# A nanobody against a DUF4926 domain-containing protein

The target was a DUF4926 domain-containing protein, possibly represented here by a single domain.

Target sequence: MNEVTNPELGAELGLAPGDTVEMVTDEWDFVAEKGERGKITHFLLDAGTTFVYVLFGDAHFPFTADEIKKVEVGQ

Starting nanobody: QVQLVESGGGLVQAGGSLRLSCAASRSDVNIDDMGWYRQAPGKQRELVADIYRSGGAYYADSVKGRFTIARDNAKNTAYLQMNSLKPEDTAVYYCNAFFRRRKPYPLWGQGTQVTVSS

The target's site combined aromatic residues (Trp28, Phe30, Phe51, Tyr53, Phe61), two histidines (His42, His60) and several acids, including Asp46, Asp58 and Glu67. Numbering is sequential along each chain and follows no antibody scheme.

All structures and outcomes were computed, not measured, with each change judged from a prediction of the complex. Each mutant was built on and compared with the baseline, the best design up to that point. Swaps always refer to the binder.

## 1. A57L+Y58M

In CDR2, Ala57 grazed target Leu44, and Tyr58 lay against target Asn6 and His42. With A57L+Y58M, the predicted association deteriorated, and the baseline stood. Leu57 reached target Asn2 and Glu3, while Met58 kept only His42. The new contacts may have been poor compensation for a broad aromatic ring.

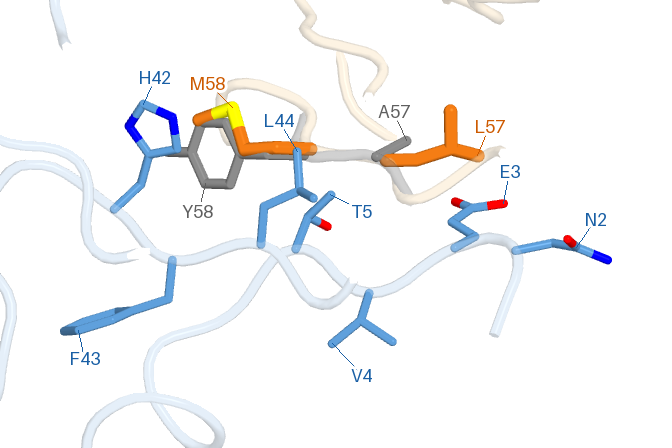
A57L+Y58M near target Asn2, Glu3 and His42, with old side chains gray, new ones orange and target residues blue. Throughout, dashed lines are the polar contacts of just the one model drawn; the description keeps to bonds found in a majority of the models.

## 2. N30R+P106A

Asn30 in CDR1 had no steady partner, and Pro106 in CDR3 rested on target Phe61. With N30R+P106A installed, the nanobody was predicted to be a superior binder and became the baseline.

Arg30 formed a salt bridge with target Asp46, and Ala106 touched target Phe30 as well as Phe61. The pose shifted, moving binder Asp50 from target His42 to His60 and bringing binder Tyr58 against target Thr41 and His60. Pairing a long cation with an acid plausibly helped, though the swaps were not tested separately.

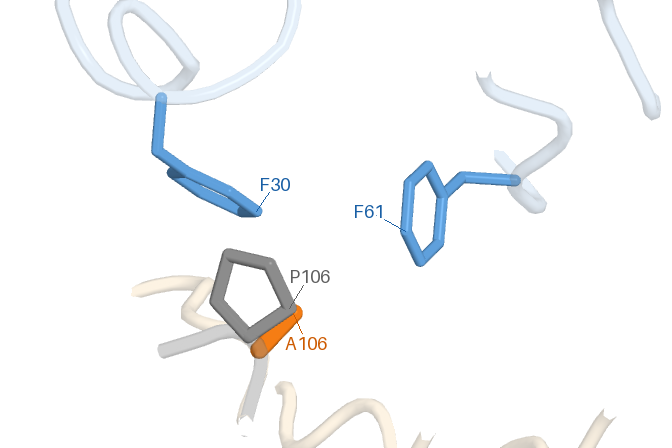
P106A beside target Phe30 and Phe61, with the binders superposed.

## 3. R100M+A106N

Arg100 in CDR3 touched target Phe51, hydrogen-bonded to the Pro62 backbone and paired with Glu67. Ala106 sat against target Phe30 and Phe61. All told, the R100M+A106N mutant was predicted to bind far more weakly and was discarded. It could not be placed reliably on the target. Methionine cannot reproduce arginine's polar bonds, and asparagine may have suited the aromatic patch poorly.

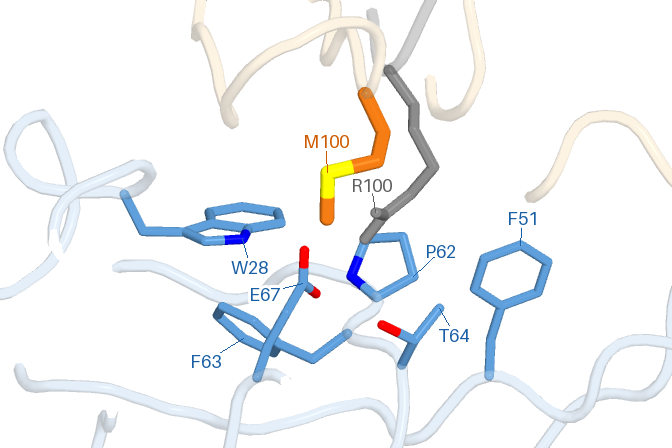
R100M near target Phe51, Pro62 and Glu67, with the binders superposed.

## 4. S54K+P104L

Ser54 in CDR2 skimmed target Leu44 and Asp46, while Pro104 in CDR3 nestled against target Glu27, Trp28 and Phe30. With S54K+P104L, the modelled association deteriorated, and neither swap was kept. Binder Lys54 and Arg53 paired with target Asp46, but Arg30 lost that bridge, and Leu104 only brushed target Trp28 and Phe30. The new charge pairs probably replaced an existing one while packing suffered.

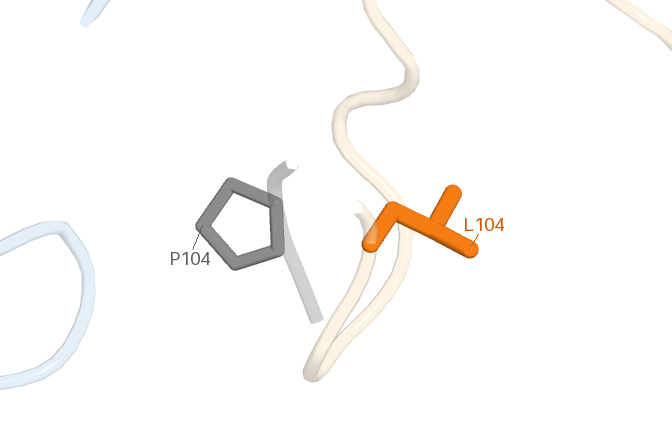
P104L, with the binders superposed and no target residue near enough to draw.

## 5. R102G+Y105S

In CDR3, Arg102 had no lasting target contact, and Tyr105 grazed target Phe30. With R102G+Y105S installed, the nanobody was expected to be a superior binder and became the baseline.

Gly102 and Ser105 made no more contact than their predecessors. Binder Arg100 gained target Trp28, while Ala106 lost target Phe61. The contacts did not clearly explain the improvement, although shedding two large, little-used side chains may have let the loop settle.

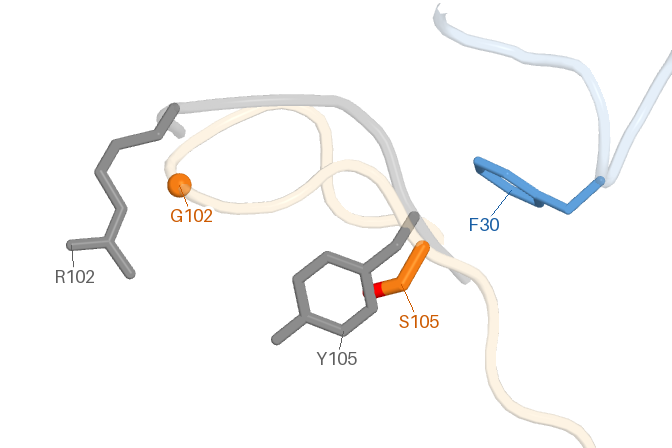
R102G+Y105S, with target Phe30.

## 6. D50H+I51W

In CDR2, Asp50 hydrogen-bonded to target His60, and Ile51 lightly touched target Tyr53. All told, the D50H+I51W mutant was predicted to bind far more weakly and was dropped. No dependable pose emerged. Losing the carboxylate, or crowding the strand with tryptophan, could each have been responsible.

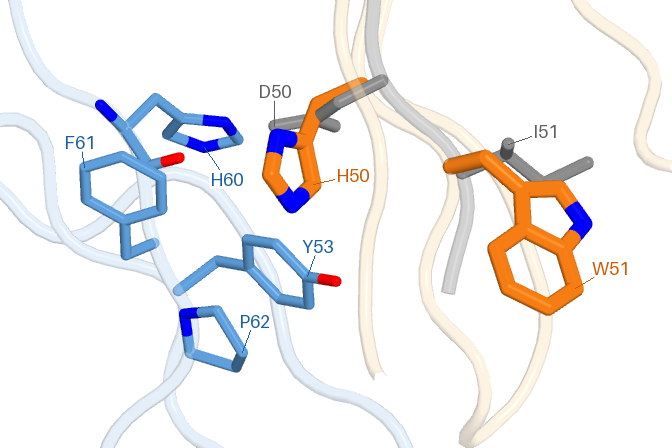
D50H+I51W near target Tyr53 and His60, with the binders superposed.

## 7. Y58R+Y59K

Tyr58 covered target Thr41, His42 and His60, and the backbone of Tyr59 hydrogen-bonded to target Glu3. With Y58R+Y59K, the predicted association deteriorated sharply, leaving the baseline unchanged.

Arg58 formed a salt bridge with target Glu3 and a hydrogen bond to His42, but left Thr41 and His60. Lys59 hardly reached target Glu3, and the Arg30 bridge disappeared. Complementary charge apparently could not replace what the tyrosines supplied.

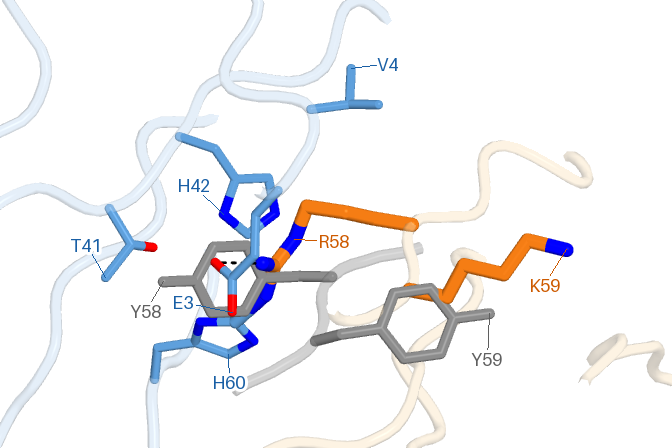
Y58R+Y59K beside target Glu3, Thr41, His42 and His60.

## 8. I51A+F98W

Ile51 lay at the edge of target Tyr53, while Phe98 in CDR3 fitted among target Trp28, Phe30, Phe61 and Pro62. With I51A+F98W installed, the nanobody was predicted to be a far inferior binder and was set aside.

Trp98 gained target Val31 but lost Trp28 and Pro62, and Ala51 met target Met1. The larger ring may have fitted badly, or trimming Ile51 may have loosened the support for CDR2.

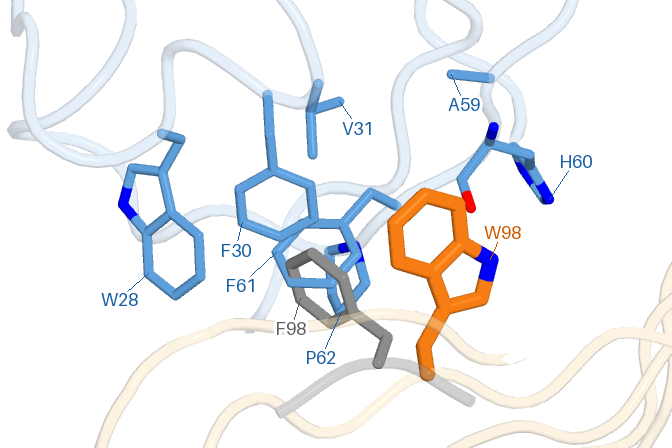
F98W among target Trp28, Phe30, Val31, Phe61 and Pro62.

## 9. S54D+Y58F

Ser54 bordered target Leu44 and Asp46, and Tyr58 spanned target Thr41, His42 and His60. All told, the S54D+Y58F mutant was expected to bind far more weakly and was rejected.

Phe58 kept all of tyrosine's partners, while Asp54 had no steady contact. Binder Asp32 came close to target Asp46, and Tyr52 lost its hold there. Repulsion among acids was a plausible cause, though the missing hydroxyl could also have mattered.

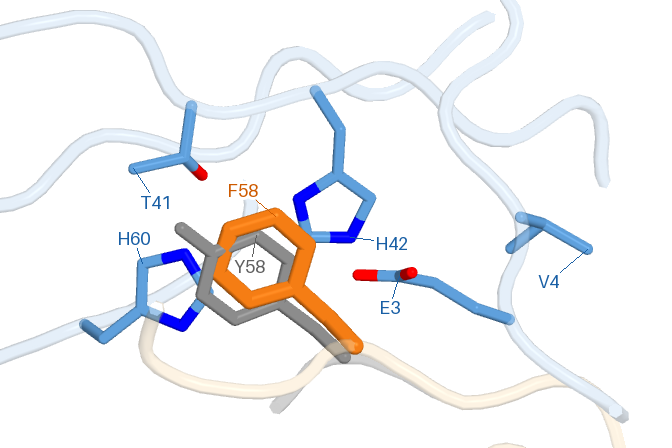
Y58F beside target Thr41, His42 and His60.

## 10. Y52I+S105V

Tyr52 in CDR2 lay across target Leu44, Asp46, Phe51 and Pro62, and Ser105 skimmed target Phe30. With Y52I+S105V, the computed association deteriorated, and the baseline remained. Ile52 no longer reached target Pro62, while Val105 added no contact. The pose shifted, and binder Asp50 traded target His60 for His42. Isoleucine was perhaps too short to span this patch.

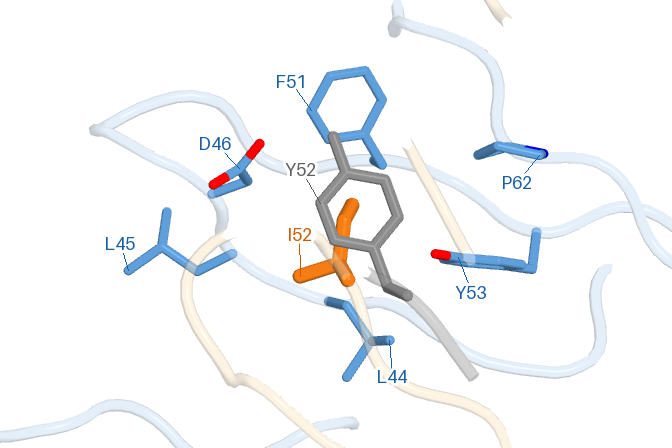
Y52I near target Leu44, Asp46, Phe51 and Pro62.

## 11. G56A+F98R

Gly56 in CDR2 grazed target Leu44, and Phe98 occupied the target's aromatic cluster. With G56A+F98R installed, the nanobody was predicted to be an inferior binder and was not retained.

Ala56 made only glancing contacts. Arg98 kept target Trp28, Phe61 and Pro62 but lost Phe30. In a shifted pose, binder Asp50 displaced Asp33 at target Tyr53, and the Arg30 bridge broke. Arginine can stack on rings, but probably filled this space less well.

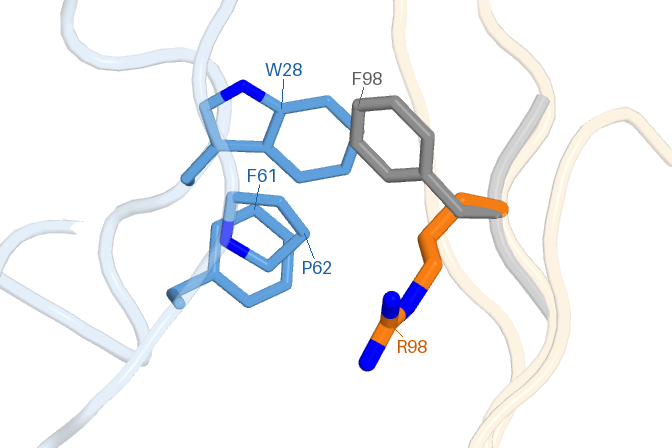
F98R near target Trp28, Phe61 and Pro62, with the binders superposed.

## 12. D33L+P104Y

Asp33 in CDR1 hydrogen-bonded to target Tyr53 and touched Pro62. Pro104 rested against target Glu27, Trp28 and Phe30. All told, the D33L+P104Y mutant was predicted to bind far more weakly and was discarded.

Leu33 touched only target Tyr53, without the hydrogen bond, and Tyr104 kept only target Trp28. Binder Arg100 also lost its backbone bond to the target. Both a polar anchor and proline's loop-shaping rigidity may have been missed.

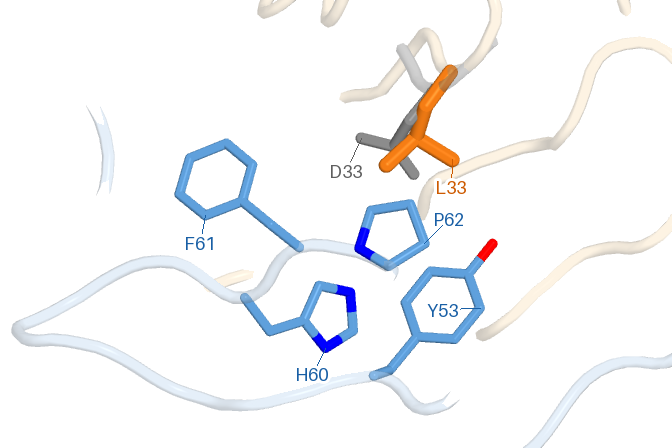
D33L beside target Tyr53 and Pro62.

## 13. D33R+S54G

Asp33 engaged target Tyr53 and Pro62, while Ser54 lightly met target Leu44 and Asp46. With D33R+S54G, the predicted association deteriorated greatly, so the baseline stood. The complex had no trustworthy arrangement. Arginine would put a long hydrogen-bond donor where a short acceptor had been, and glycine may have loosened CDR2.

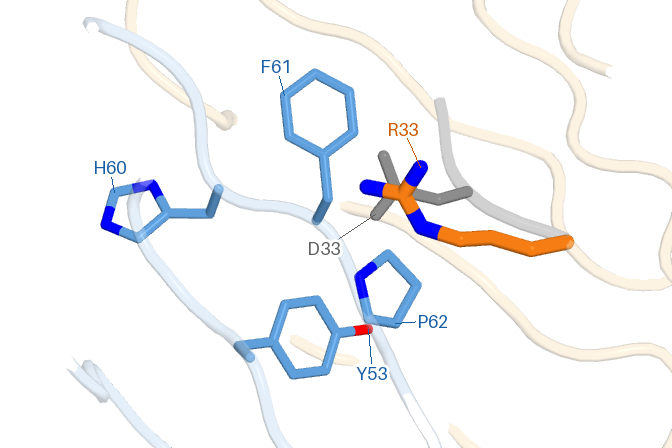
D33R near target Tyr53 and Pro62, with the binders superposed.

## 14. D33H+D50V

Asp33 and Asp50 hydrogen-bonded to target Tyr53 and His60, respectively. With D33H+D50V installed, the nanobody was expected to be a far inferior binder and was dropped. Its position on the target was uncertain. Removing both carboxylates probably dismantled the polar center of the interface.

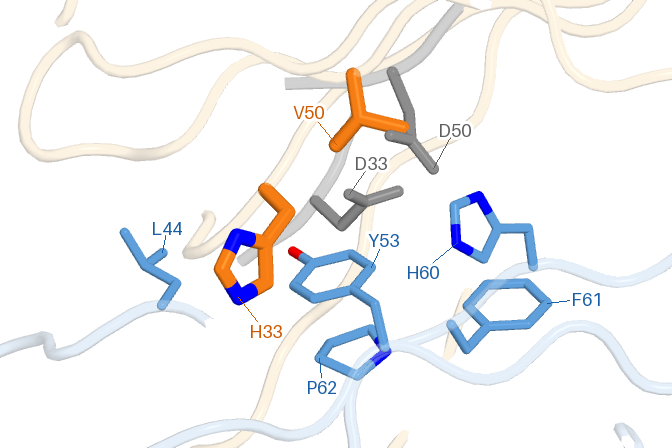
D33H+D50V near target Tyr53 and His60, with the binders superposed.

## 15. D50N+S54H

Asp50 bonded to target His60, and Ser54 sat at the margin of target Leu44 and Asp46. All told, the D50N+S54H mutant was predicted to bind far more weakly and was rejected. It found no convincing pose. Asparagine preserves aspartate's size, so the charge may have mattered, but the bulkier His54 could equally have interfered.

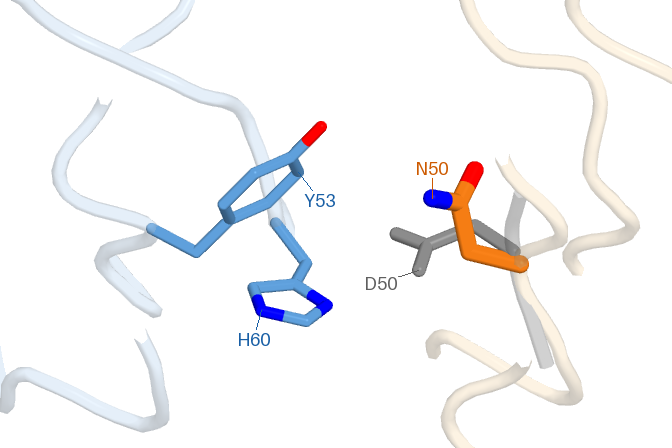
D50N near target Tyr53 and His60, with the binders superposed.

## 16. Y52F+R100S

Tyr52 stretched from target Leu44 to Pro62. Arg100 touched target Trp28 and Phe51 and bonded to Pro62 and Glu67. With Y52F+R100S, the modelled association deteriorated steeply, and neither swap was kept.

Phe52 lost target Pro62, Ser100 merely brushed target Trp28, and binder Arg53 replaced Arg30 at target Asp46. Losing Arg100's network seemed the likelier cause, as it had also gone with R100M.

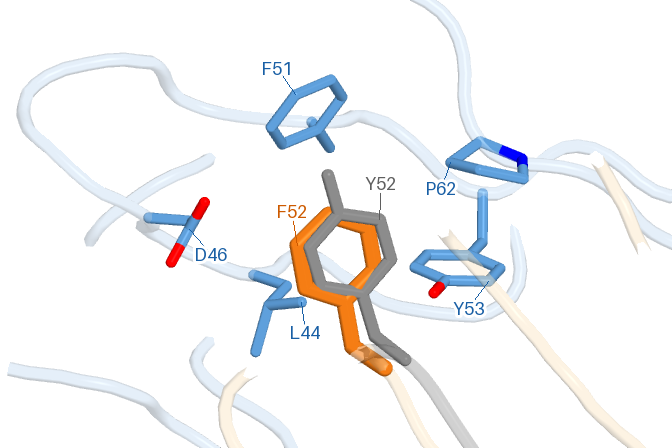
Y52F near target Leu44, Asp46, Phe51 and Pro62.

## 17. D50G+S54N

Asp50 held target His60, while Ser54 grazed target Leu44 and Asp46. With D50G+S54N installed, the nanobody was predicted to be a far inferior binder and was set aside.

Asn54 settled against target Leu44, but Gly50 had no steady partner, and binder Lys64 lost a salt bridge to target Glu3. Every replacement of Asp50 had fared very badly, suggesting a need for its carboxylate, although none was tested alone.

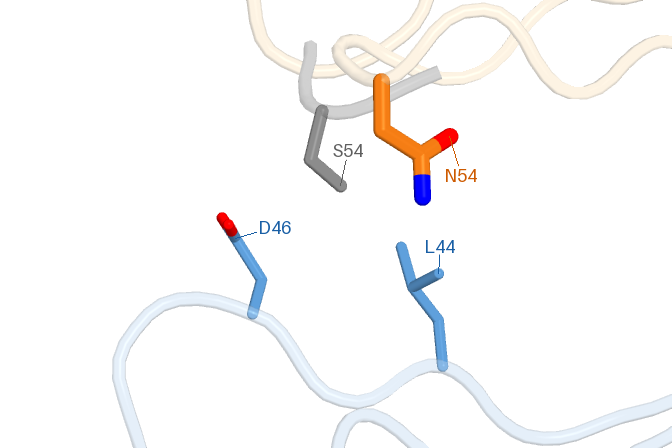
S54N beside target Leu44 and Asp46.

## 18. Y59H+S105I

Tyr59 bonded through its backbone to target Glu3, and Ser105 skimmed target Phe30. All told, the Y59H+S105I mutant was computed to bind far more weakly and was discarded.

His59 lost the bond, Ile105 gained nothing, and the Arg30 bridge disappeared. Since lysine at 59 had also lost this bond, tyrosine may have helped to position its own backbone.

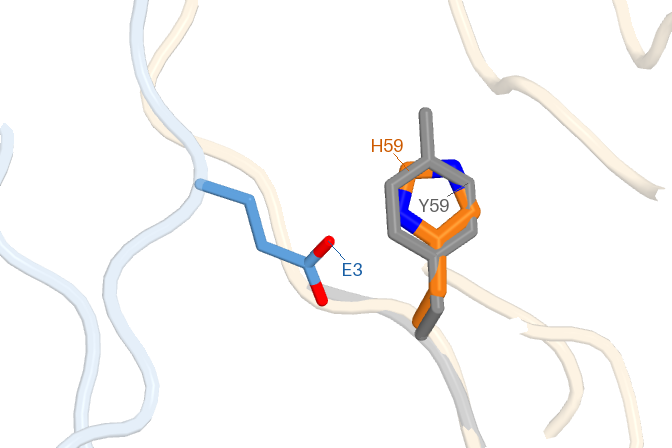
Y59H with target Glu3, with the binders superposed.

## 19. Y52L+Y58L

Tyr52 covered target Leu44, Asp46, Phe51 and Pro62, and Tyr58 covered target Thr41, His42 and His60. With Y52L+Y58L, the predicted association deteriorated severely, and the baseline remained. No reliable pose was obtained. Leucine is hydrophobic, but probably lacked the reach and flat face these surfaces suited.

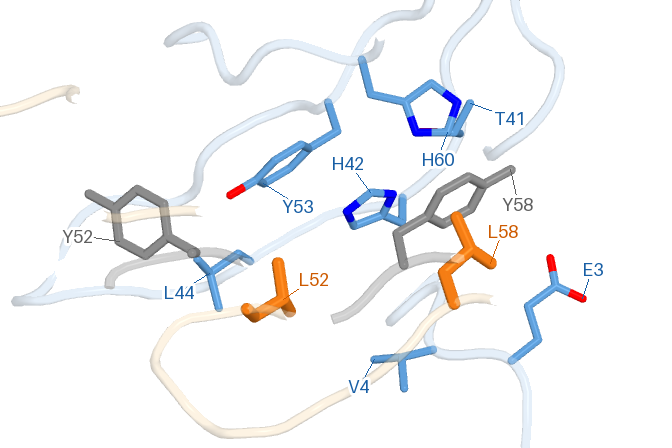
Y52L+Y58L near target His42, Leu44 and His60, with the binders superposed.

## The resulting design

The best design was mutant 5, carrying N30R+R102G+Y105S+P106A. It was predicted to bind far better than the starting nanobody, with moderate confidence in its interface.

Final sequence: QVQLVESGGGLVQAGGSLRLSCAASRSDVRIDDMGWYRQAPGKQRELVADIYRSGGAYYADSVKGRFTIARDNAKNTAYLQMNSLKPEDTAVYYCNAFFRRGKPSALWGQGTQVTVSS

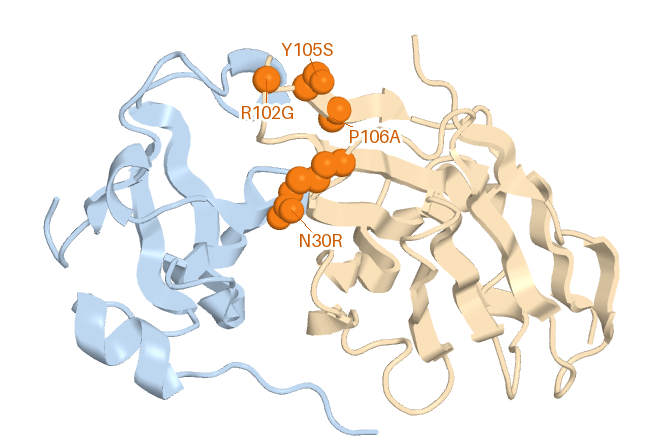
The final complex, with the target pale blue, the binder pale orange and side chains differing from the start as orange spheres.

## What the target wanted

Because all swaps came in pairs, preferences at single positions remained inferences. The predictions favored aromatic coverage: binder Phe98 in the cluster around target Trp28 and Phe61, Tyr52 across target Leu44, Phe51 and Pro62, and Tyr58 over target His42 and His60. Between these, they favored short acids, with binder Asp33 bonding to target Tyr53 and Asp50 to target His60.

Cations were favored at particular places: binder Arg100 at target Glu67, Arg30 at target Asp46, and the unvaried framework residues Arg45 and Lys64 at target Asp58 and Glu3. The best design also kept Tyr59 and Pro104 and had small residues at binder positions 54, 102, 105 and 106.

The predictions argued against replacing either bonded aspartate or Arg100, exchanging the tyrosines for aliphatic side chains, enlarging Phe98, or adding an acid near target Asp46. Even on this acidic target, new salt bridges did not pay when they came at the expense of established contacts.